# Designing a minibinder against thioredoxin

The target is thioredoxin from Eubacteriales: MRHELERLEQADYKEKLQGKAKPQMIFFTAEWSEPCRQMQGLVEELADAHYAQADFYQVDLDEQPLIAGDFNIAGVPALVICQEGKEEERIVGLRAYPDLEKVVVKYLIN

The starting design is a 70-residue minibinder: MSEPEKLYLELKKIADKIYNEAKKNPNYKILNIMVFNDKGYVIAFIIIIIDEKTGKIIRIVVDKDGVKIN

Predicted starting complex, target first:
């Protein structure tokens, strides 16, 4: 079963990211783009494997351009890793799953 | 020059013109976002123009098929 990534919205995303013990994995995407759709599947796979150790979200550039602006997104697909309200690292461009997981596991709790 | 490099340069030239024209308006916040394929090559630029006074948003996509405005 694949988990869809929770969509962030401008009105409340800052609250959702505040004060969390778990790291937040935020996937920036343009759904019309095939590389973004490919990476979305990989990030959903990461979410299925690691939902207990991190929160996973998505931001579509077409729907929420202001959120992309707040994160200074300059390339998609991108995965931004935040911990305690602070960005720790970002991955820009499509990666194979093992390469994504290698980065993500550095930040997982427990 | 490889075909992906030629495409990148062509798209960048168009995207830069759009960006430079848009930045003349001091009310605009402008995002210039590269879209990468599975080999790490740029296949498109997304330019998002946000009018910070009105909240109006213009999205422009530049790819091999041309310029699309929404």
């Amino acid at each position: 079963m694949r988990h869809e990534l929770e969509r962030l919205e401008q009105a409340d995303y800052k609250e959702k990211l505040q004060g969390k013990a778990k790291p937040q994995m935020i996937f920036f995407t343009a759904e019309w783009s095939e590389p973004c759709r490919q990476m979305q599947g990989l990030v959903e796979e990461l979410a299925d494997a690691h939902y207990a150790q991190a929160d996973f979200y998505q931001v579509d550039l077409d729907e929420q351009p202001l959120i992309a602006g707040d994160f200074n997104i300059a390339g998609v697909p991108a995965l931004v890793i935040c911990q305690e309200g602070k960005e720790e690292e970002r991955i820009v461009g499509l990666r194979a799953y093992p390469d994504l997981e290698k980065v993500v596991v550095k930040y997982l709790i427990n | 020059m490889s075909e992906p490099e030629k495409l990148y340069l062509e798209l960048k030239k168009i995207a830069d013109k759009i960006y430079n024209e848009a930045k003349k308006n001091p009310n605009y916040k402008i995002l210039n976002i590269m879209v990468f394929n599975d080999k790490g090559y740029v296949i498109a630029f997304i330019i998002i123009i946000i009018d910070e006074k009105t909240g109006k948003i213009i999205r422009i996509v530049v790819d091999k098929d041309g310029v699309k405005i929404n």

Every structure and binding outcome described here is a computational prediction rather than a measurement.

1. The substitution I46->Y, on the binder's second strand, is predicted to make binding much tighter. Isoleucine touches only target W32, whereas tyrosine also reaches A30, L61 and D62 and hydrogen-bonds to D62. This broader coverage apparently outweighs the loss of contacts from binder I57 and R59, including a salt bridge. The variant becomes the baseline, the design against which further substitutions are compared.

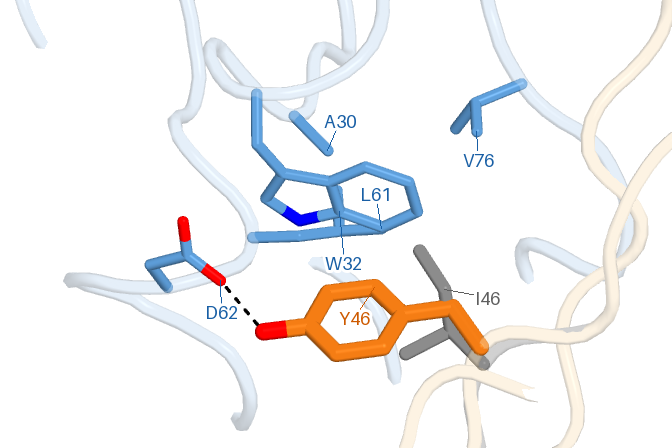
I46->Y, with the old side chain in gray, the new one in orange and target A30, W32, L61, D62 and V76 in blue. The close-ups each come from a single predicted structure, whose polar contacts are dashed; the text counts only contacts that most of the models share.

2. With I33->F and I50->Y together, predicted affinity falls sharply. On the first strand, I33 fits against target L61, I73, A74, G75 and V76; phenylalanine gains A68 but loses the last three. On the second strand, Y50 keeps target L66 and gives up P65. Both rings may be too bulky, although their effects cannot be separated. The baseline stands.

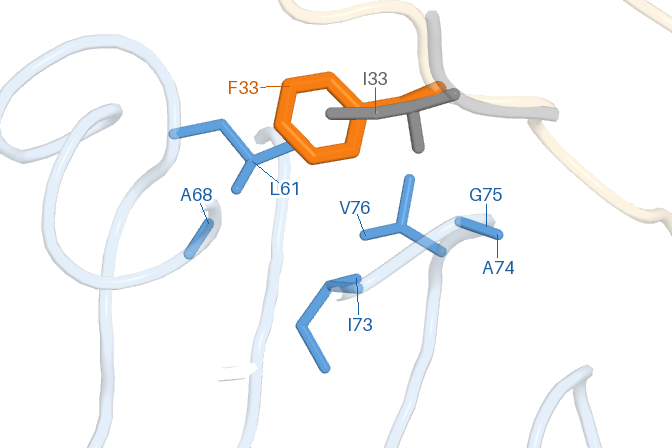
I33->F beside target L61, A68 and I73 through V76.

3. I48->E is expected to reduce affinity greatly, and is not kept. The second-strand isoleucine rests on target L61 and P65, while the variant has no reliably modelled binding arrangement. A likely explanation is that a carboxylate must shed water to occupy this nonpolar patch, close to the similarly charged target D62.

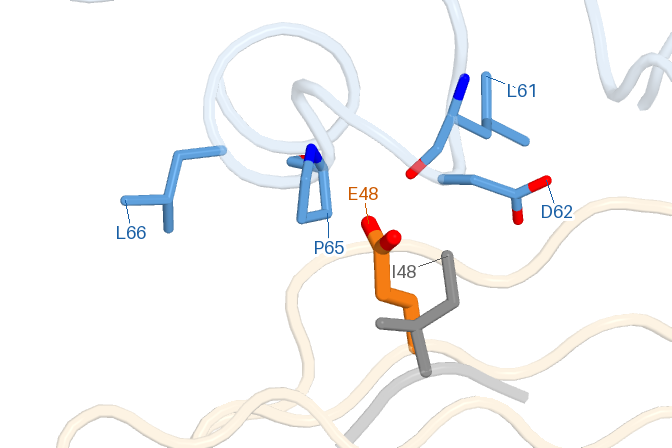
I48->E, superimposed on the baseline pose, near target L61, D62, P65 and L66.

4. The I43->L variant is predicted to bind more weakly. Both isomers contact target P35 from the second strand, so the contacts do not explain the difference. Isoleucine's greater preference for strands may contribute, and it stays.

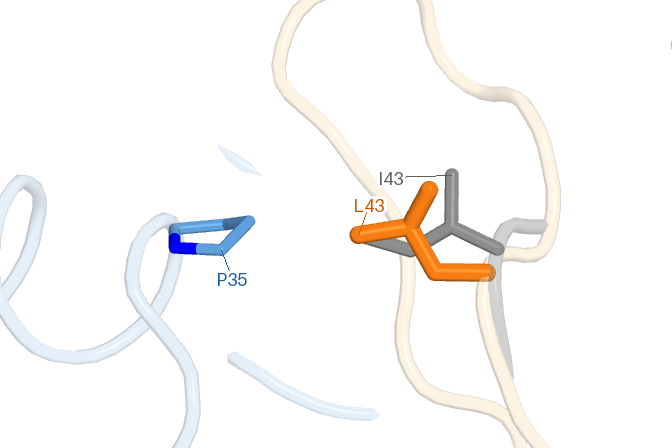
I43->L next to target P35.

5. Combining F36->G with Y46->Q lowers predicted affinity drastically, leaving the binder's placement uncertain. In the baseline, F36 covers target G75, V92 and G93, and its backbone hydrogen-bonds to V76. Glycine removes that side chain and may loosen the strand, while glutamine removes the ring beside target W32. Either loss could be responsible, and neither substitution is kept.

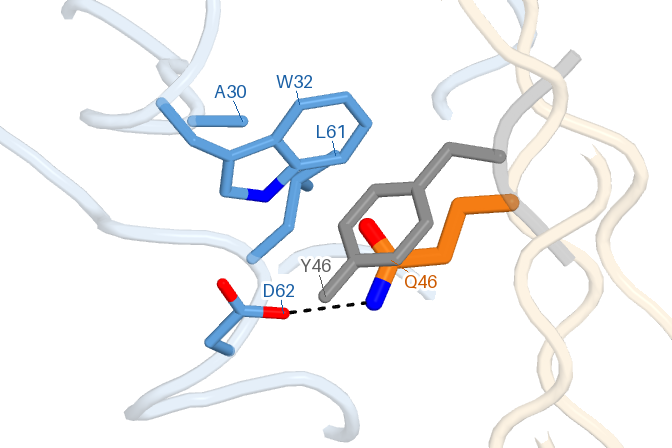
Y46->Q near target A30, W32, L61 and D62.

6. N32->H with I48->W is predicted to bind much more weakly. Binder position 32 only grazes target A74 in either form, and W48 touches target L61 and P65 just as isoleucine does. Binder R59 trades a hydrogen bond to the backbone of target D62 for a salt bridge. These contacts offer no clear cause, though tryptophan may crowd the site. The pair is dropped.

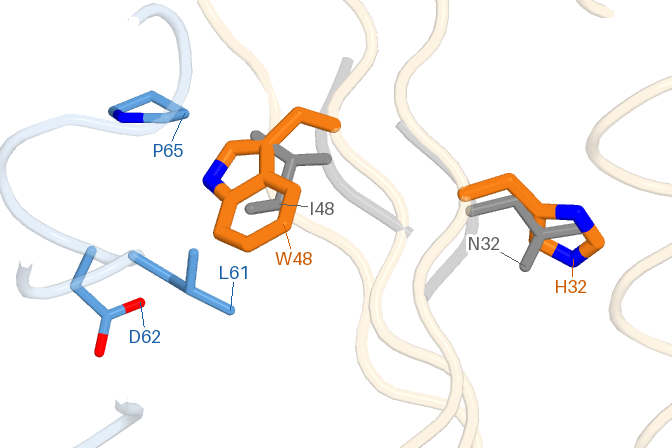
I48->W and N32->H, with target L61, D62 and P65.

7. I33->L is expected to reduce affinity. Leucine retains target L61, I73 and A74 but no longer meets G75 or V76. Since the two side chains are the same size, shape probably matters: isoleucine branches next to the backbone, which may help it fit against the target's loop. I33 remains.

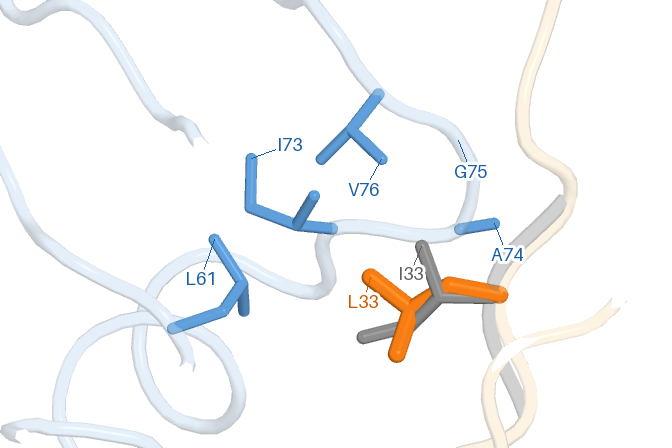
I33->L against target L61 and I73 through V76.

8. Predicted affinity falls when I33->V accompanies Y46->K. Valine preserves all of isoleucine's partners. Lysine keeps target W32 and forms a salt bridge with D62, but loses A30 and L61. Binder L31 and R59 gain contacts with target A68 and D62, respectively. The missing ring is a plausible cause, though the smaller valine may share responsibility. The baseline is unchanged.

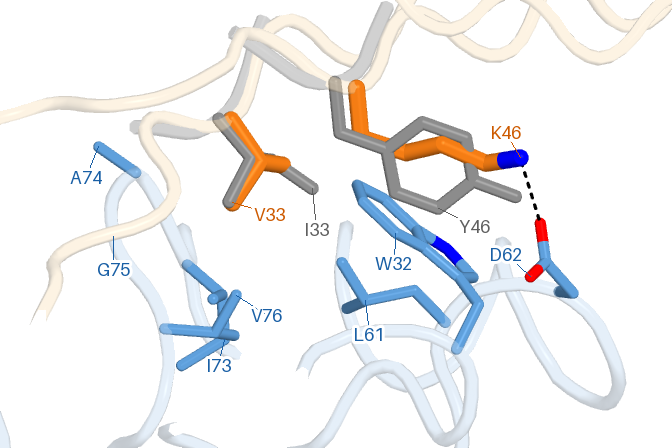
I33->V and Y46->K among target W32, L61, D62 and I73 through V76.

9. On the third strand, R59->Q gives a variant predicted to bind more weakly. Both residues hydrogen-bond to the backbone of target D62, so the direct contacts leave the result unexplained. Arginine's positive charge may be useful near this acidic residue, and it is retained.

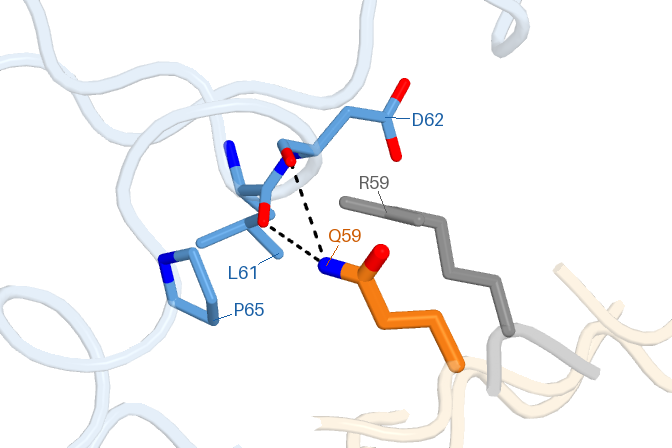
R59->Q near target L61, D62 and P65.

10. The first-strand pair V35->I and F36->L is expected to enhance affinity. Binder position 35 shifts its contact from target V76 to W32. L36 loses target G75 but preserves the packing on V92 and G93 and the backbone hydrogen bond to V76. Added nonpolar contact with the tryptophan may help, but neither substitution is tested alone. Both enter the baseline.

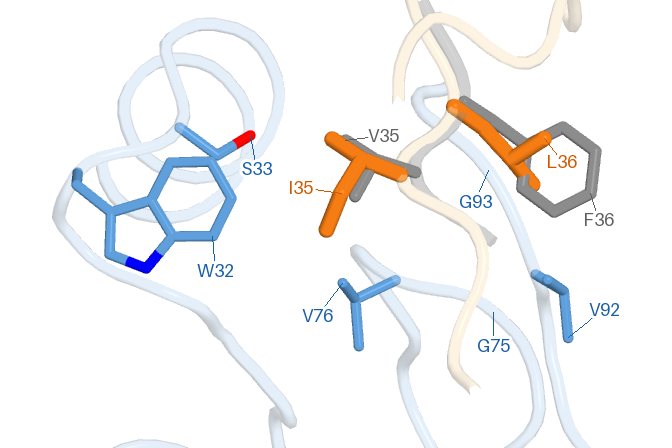
F36->L and V35->I, with target W32, S33, G75, V76, V92 and G93.

11. L36->M together with R59->W brings a steep fall in predicted affinity. Methionine reproduces leucine's contacts. Tryptophan merely brushes target L61 and D62, without arginine's hydrogen bond, and binder Y46 loses its packing against D62. The visible disruption centres on position 59, although methionine cannot be excluded as a cause. Neither is adopted.

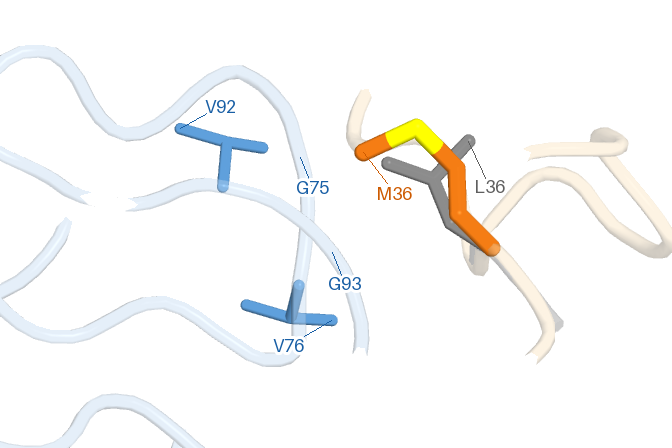
L36->M beside target G75, V76, V92 and G93.

12. Y46->F leaves predicted affinity essentially unchanged. Phenylalanine cannot hydrogen-bond to target D62, yet still lies against W32, L61 and D62, and also touches A30. This suggests that the ring supplies most of tyrosine's benefit and the hydroxyl is dispensable. With no clear gain, the baseline keeps Y46.

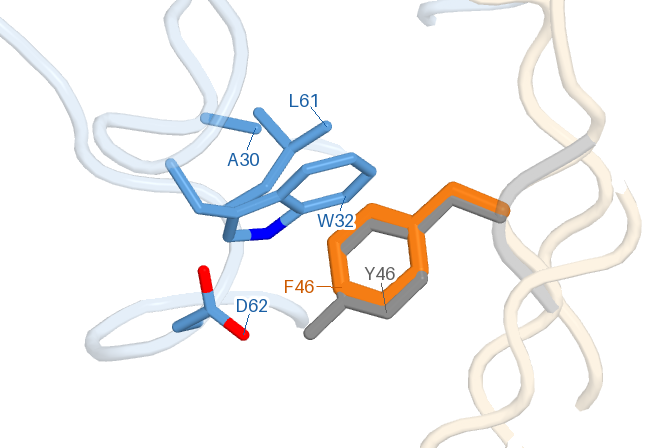
Y46->F among target A30, W32, L61 and D62.

13. The Y46->M variant is predicted to bind far more weakly, and is set aside. Methionine touches target W32 and L61 but loses D62 entirely. New contacts from binder L31 to target G69 and from binder R59 to D62 do not compensate. Given the result with phenylalanine, this site appears to need a broad, rigid ring as well as nonpolar character.

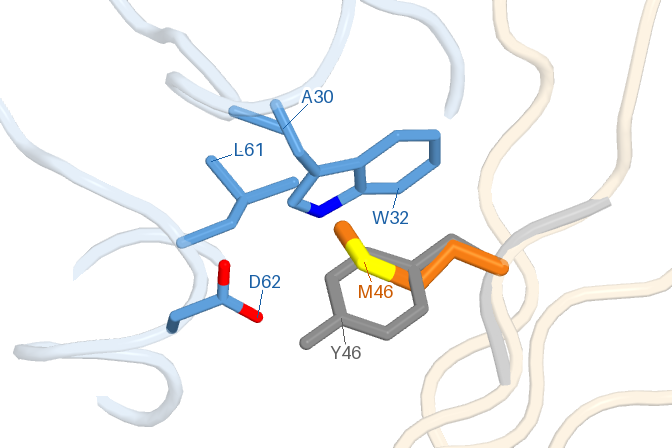
Y46->M near target A30, W32, L61 and D62.

14. I33->Y and L36->F are together expected to reduce affinity substantially. Tyrosine reaches target A68 and hydrogen-bonds to the backbone of P65 but, like phenylalanine at this position, abandons A74, G75 and V76. F36 exchanges target G93 for G75. Elsewhere, binder M34 gains packing on target A74, and binder I43 leaves target P35. The recurring losses at position 33 suggest that rings fit poorly there, though the substitution is not isolated. The baseline holds.

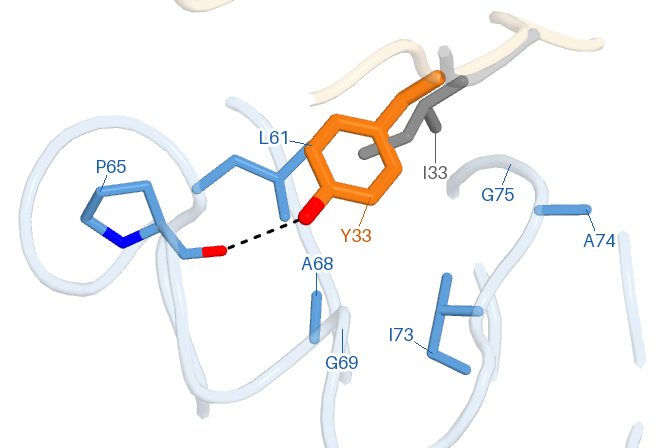
I33->Y beside target L61, P65, A68, G69 and I73 through G75.

15. Predicted affinity drops markedly with M34->W and D38->V, and no dependable pose emerges. In the baseline, the M34 backbone hydrogen-bonds to target A74 and V76, while D38, in the following loop, rests against target L94. Tryptophan might disturb the backbone pairing, or valine might reshape the loop. Both are discarded.

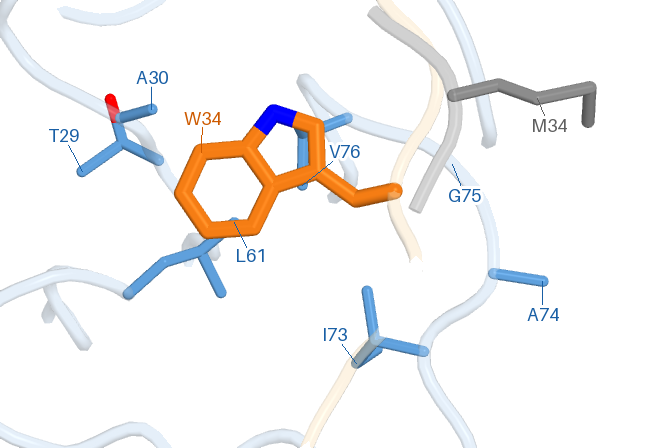
M34->W, overlaid on the baseline pose, near target L61 and I73 through V76.

16. L31->V is predicted to weaken binding. This first-strand position still touches target P65, but binder I33 loses target A74 and binder I43 loses target P35. The shorter side chain may let the binder settle differently, with effects across the interface. Leucine is retained.

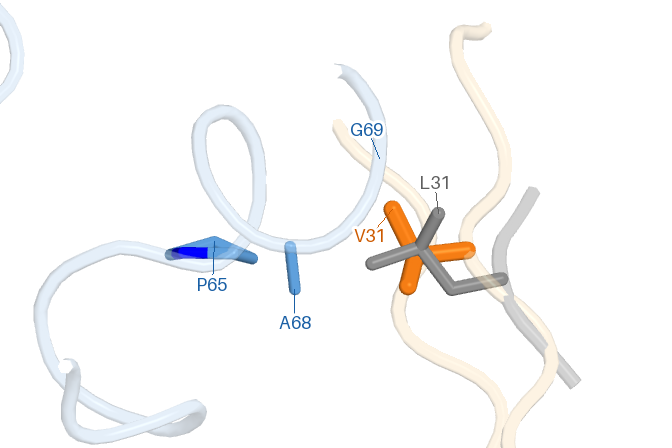
L31->V near target P65, A68 and G69.

17. The variant carrying L36->P and N37->Q is predicted to bind much more weakly, with no trustworthy placement on the target. Proline lacks an amide hydrogen and fits strands poorly, so it could disrupt the backbone pairing with target V76. Binder N37, a loop residue, has only marginal contact with target P35 and L94, but its replacement may also matter. The pair is rejected.

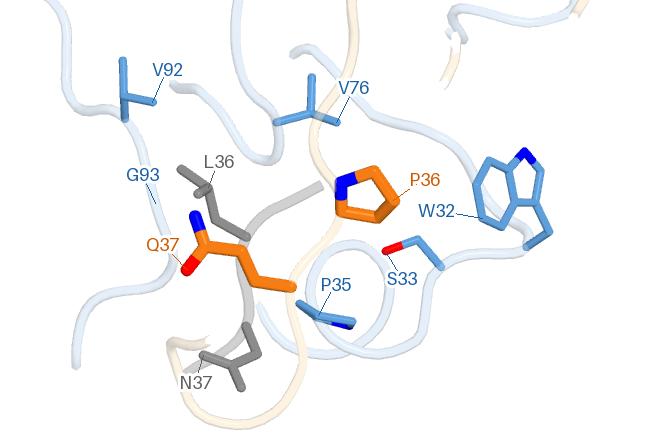
L36->P and N37->Q, placed on the baseline pose, near target W32, P35, V76, V92 and G93.

18. L36->M with N37->Q is expected to reduce affinity severely, again leaving the pose unresolved. Methionine can make backbone hydrogen bonds, and does so with target V76 in variant 11. Suspicion therefore extends to Q37, shared with variant 17: asparagine may support the binder's loop in a way glutamine cannot. Neither substitution is isolated, and neither is carried forward.

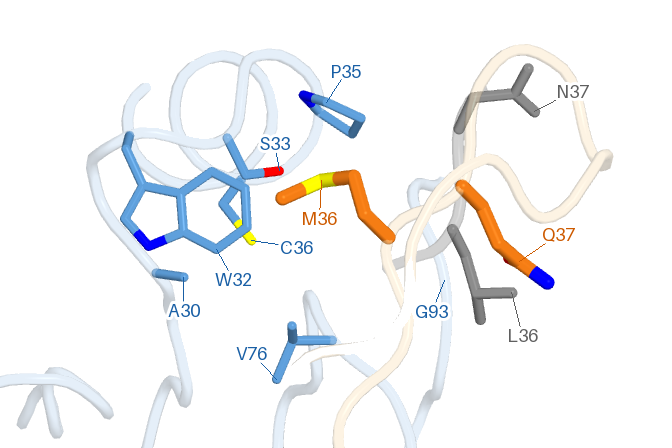
L36->M and N37->Q, superimposed on the baseline pose, near target W32, S33, P35, V76 and G93.

19. With K29->F and N32->Y on the first strand, predicted affinity rises. Lysine contacts only target L66, whereas phenylalanine spans P65 and L66. Y32, like asparagine, makes little contact with target A74. Binder L31 gains target A68, while binder I50 loses target L66. A ring plausibly suits this nonpolar helix surface, though Y32 could contribute by stabilizing the strand. Both join the baseline.

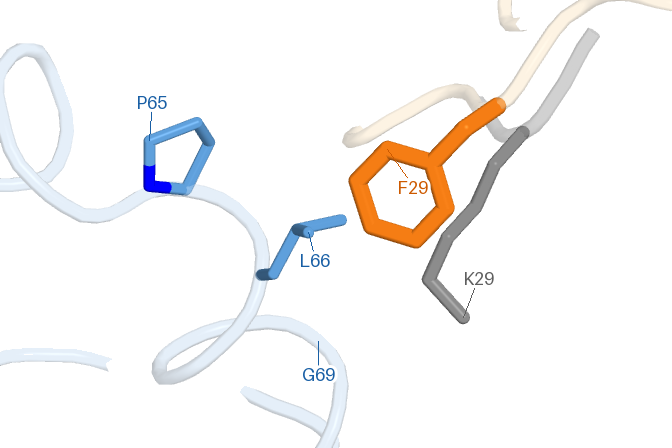
K29->F against target P65, L66 and G69.

Variant 19 is the best design overall and is predicted to bind much more tightly than the starting design, with a confidently modelled interface. It carries K29->F, N32->Y, V35->I, F36->L and I46->Y.

Its sequence is: MSEPEKLYLELKKIADKIYNEAKKNPNYFILYIMILNDKGYVIAFYIIIIDEKTGKIIRIVVDKDGVKIN

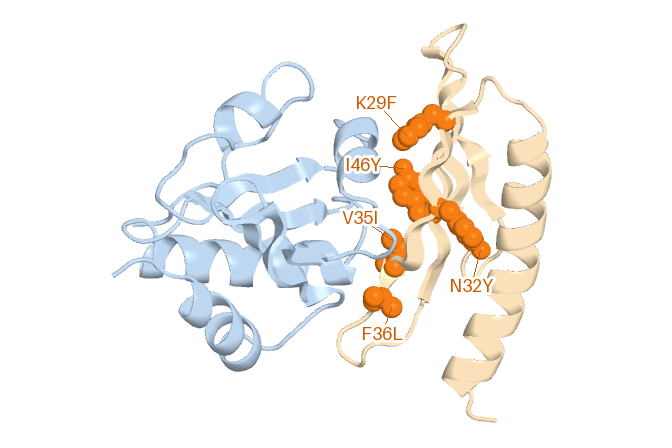
The final complex, with the target in pale blue, the binder in pale orange and side chains that differ from the start as orange spheres.

The predictions favor a binder whose first strand pairs with target A74 and V76 through the backbones of M34 and L36, surrounded by closely fitting nonpolar side chains. The clearest preference is an aromatic ring, tyrosine or phenylalanine, at binder position 46, beside target W32 and D62. Position 33 favors isoleucine against target L61 and I73 through V76. Binder L31 and I48, together with F29, cover the target patch formed by L61, P65, L66 and A68. Binder I35 meets target W32, L36 meets V92 and G93, and I43 meets P35, while R59 supplies a hydrogen bond and a salt bridge to target D62. The support for F29, Y32, I35 and L36 comes only from paired substitutions.

The predictions disfavor a negative charge at binder position 48, methionine at 46, leucine at 33 or 43, valine at 31 and glutamine at 59. With less certainty, because they appear only in combinations, they also argue against rings at 33, tryptophan at 34, 48 or 59, glycine, proline or methionine at 36, lysine or glutamine at 46, and changes to the loop at 37 and 38.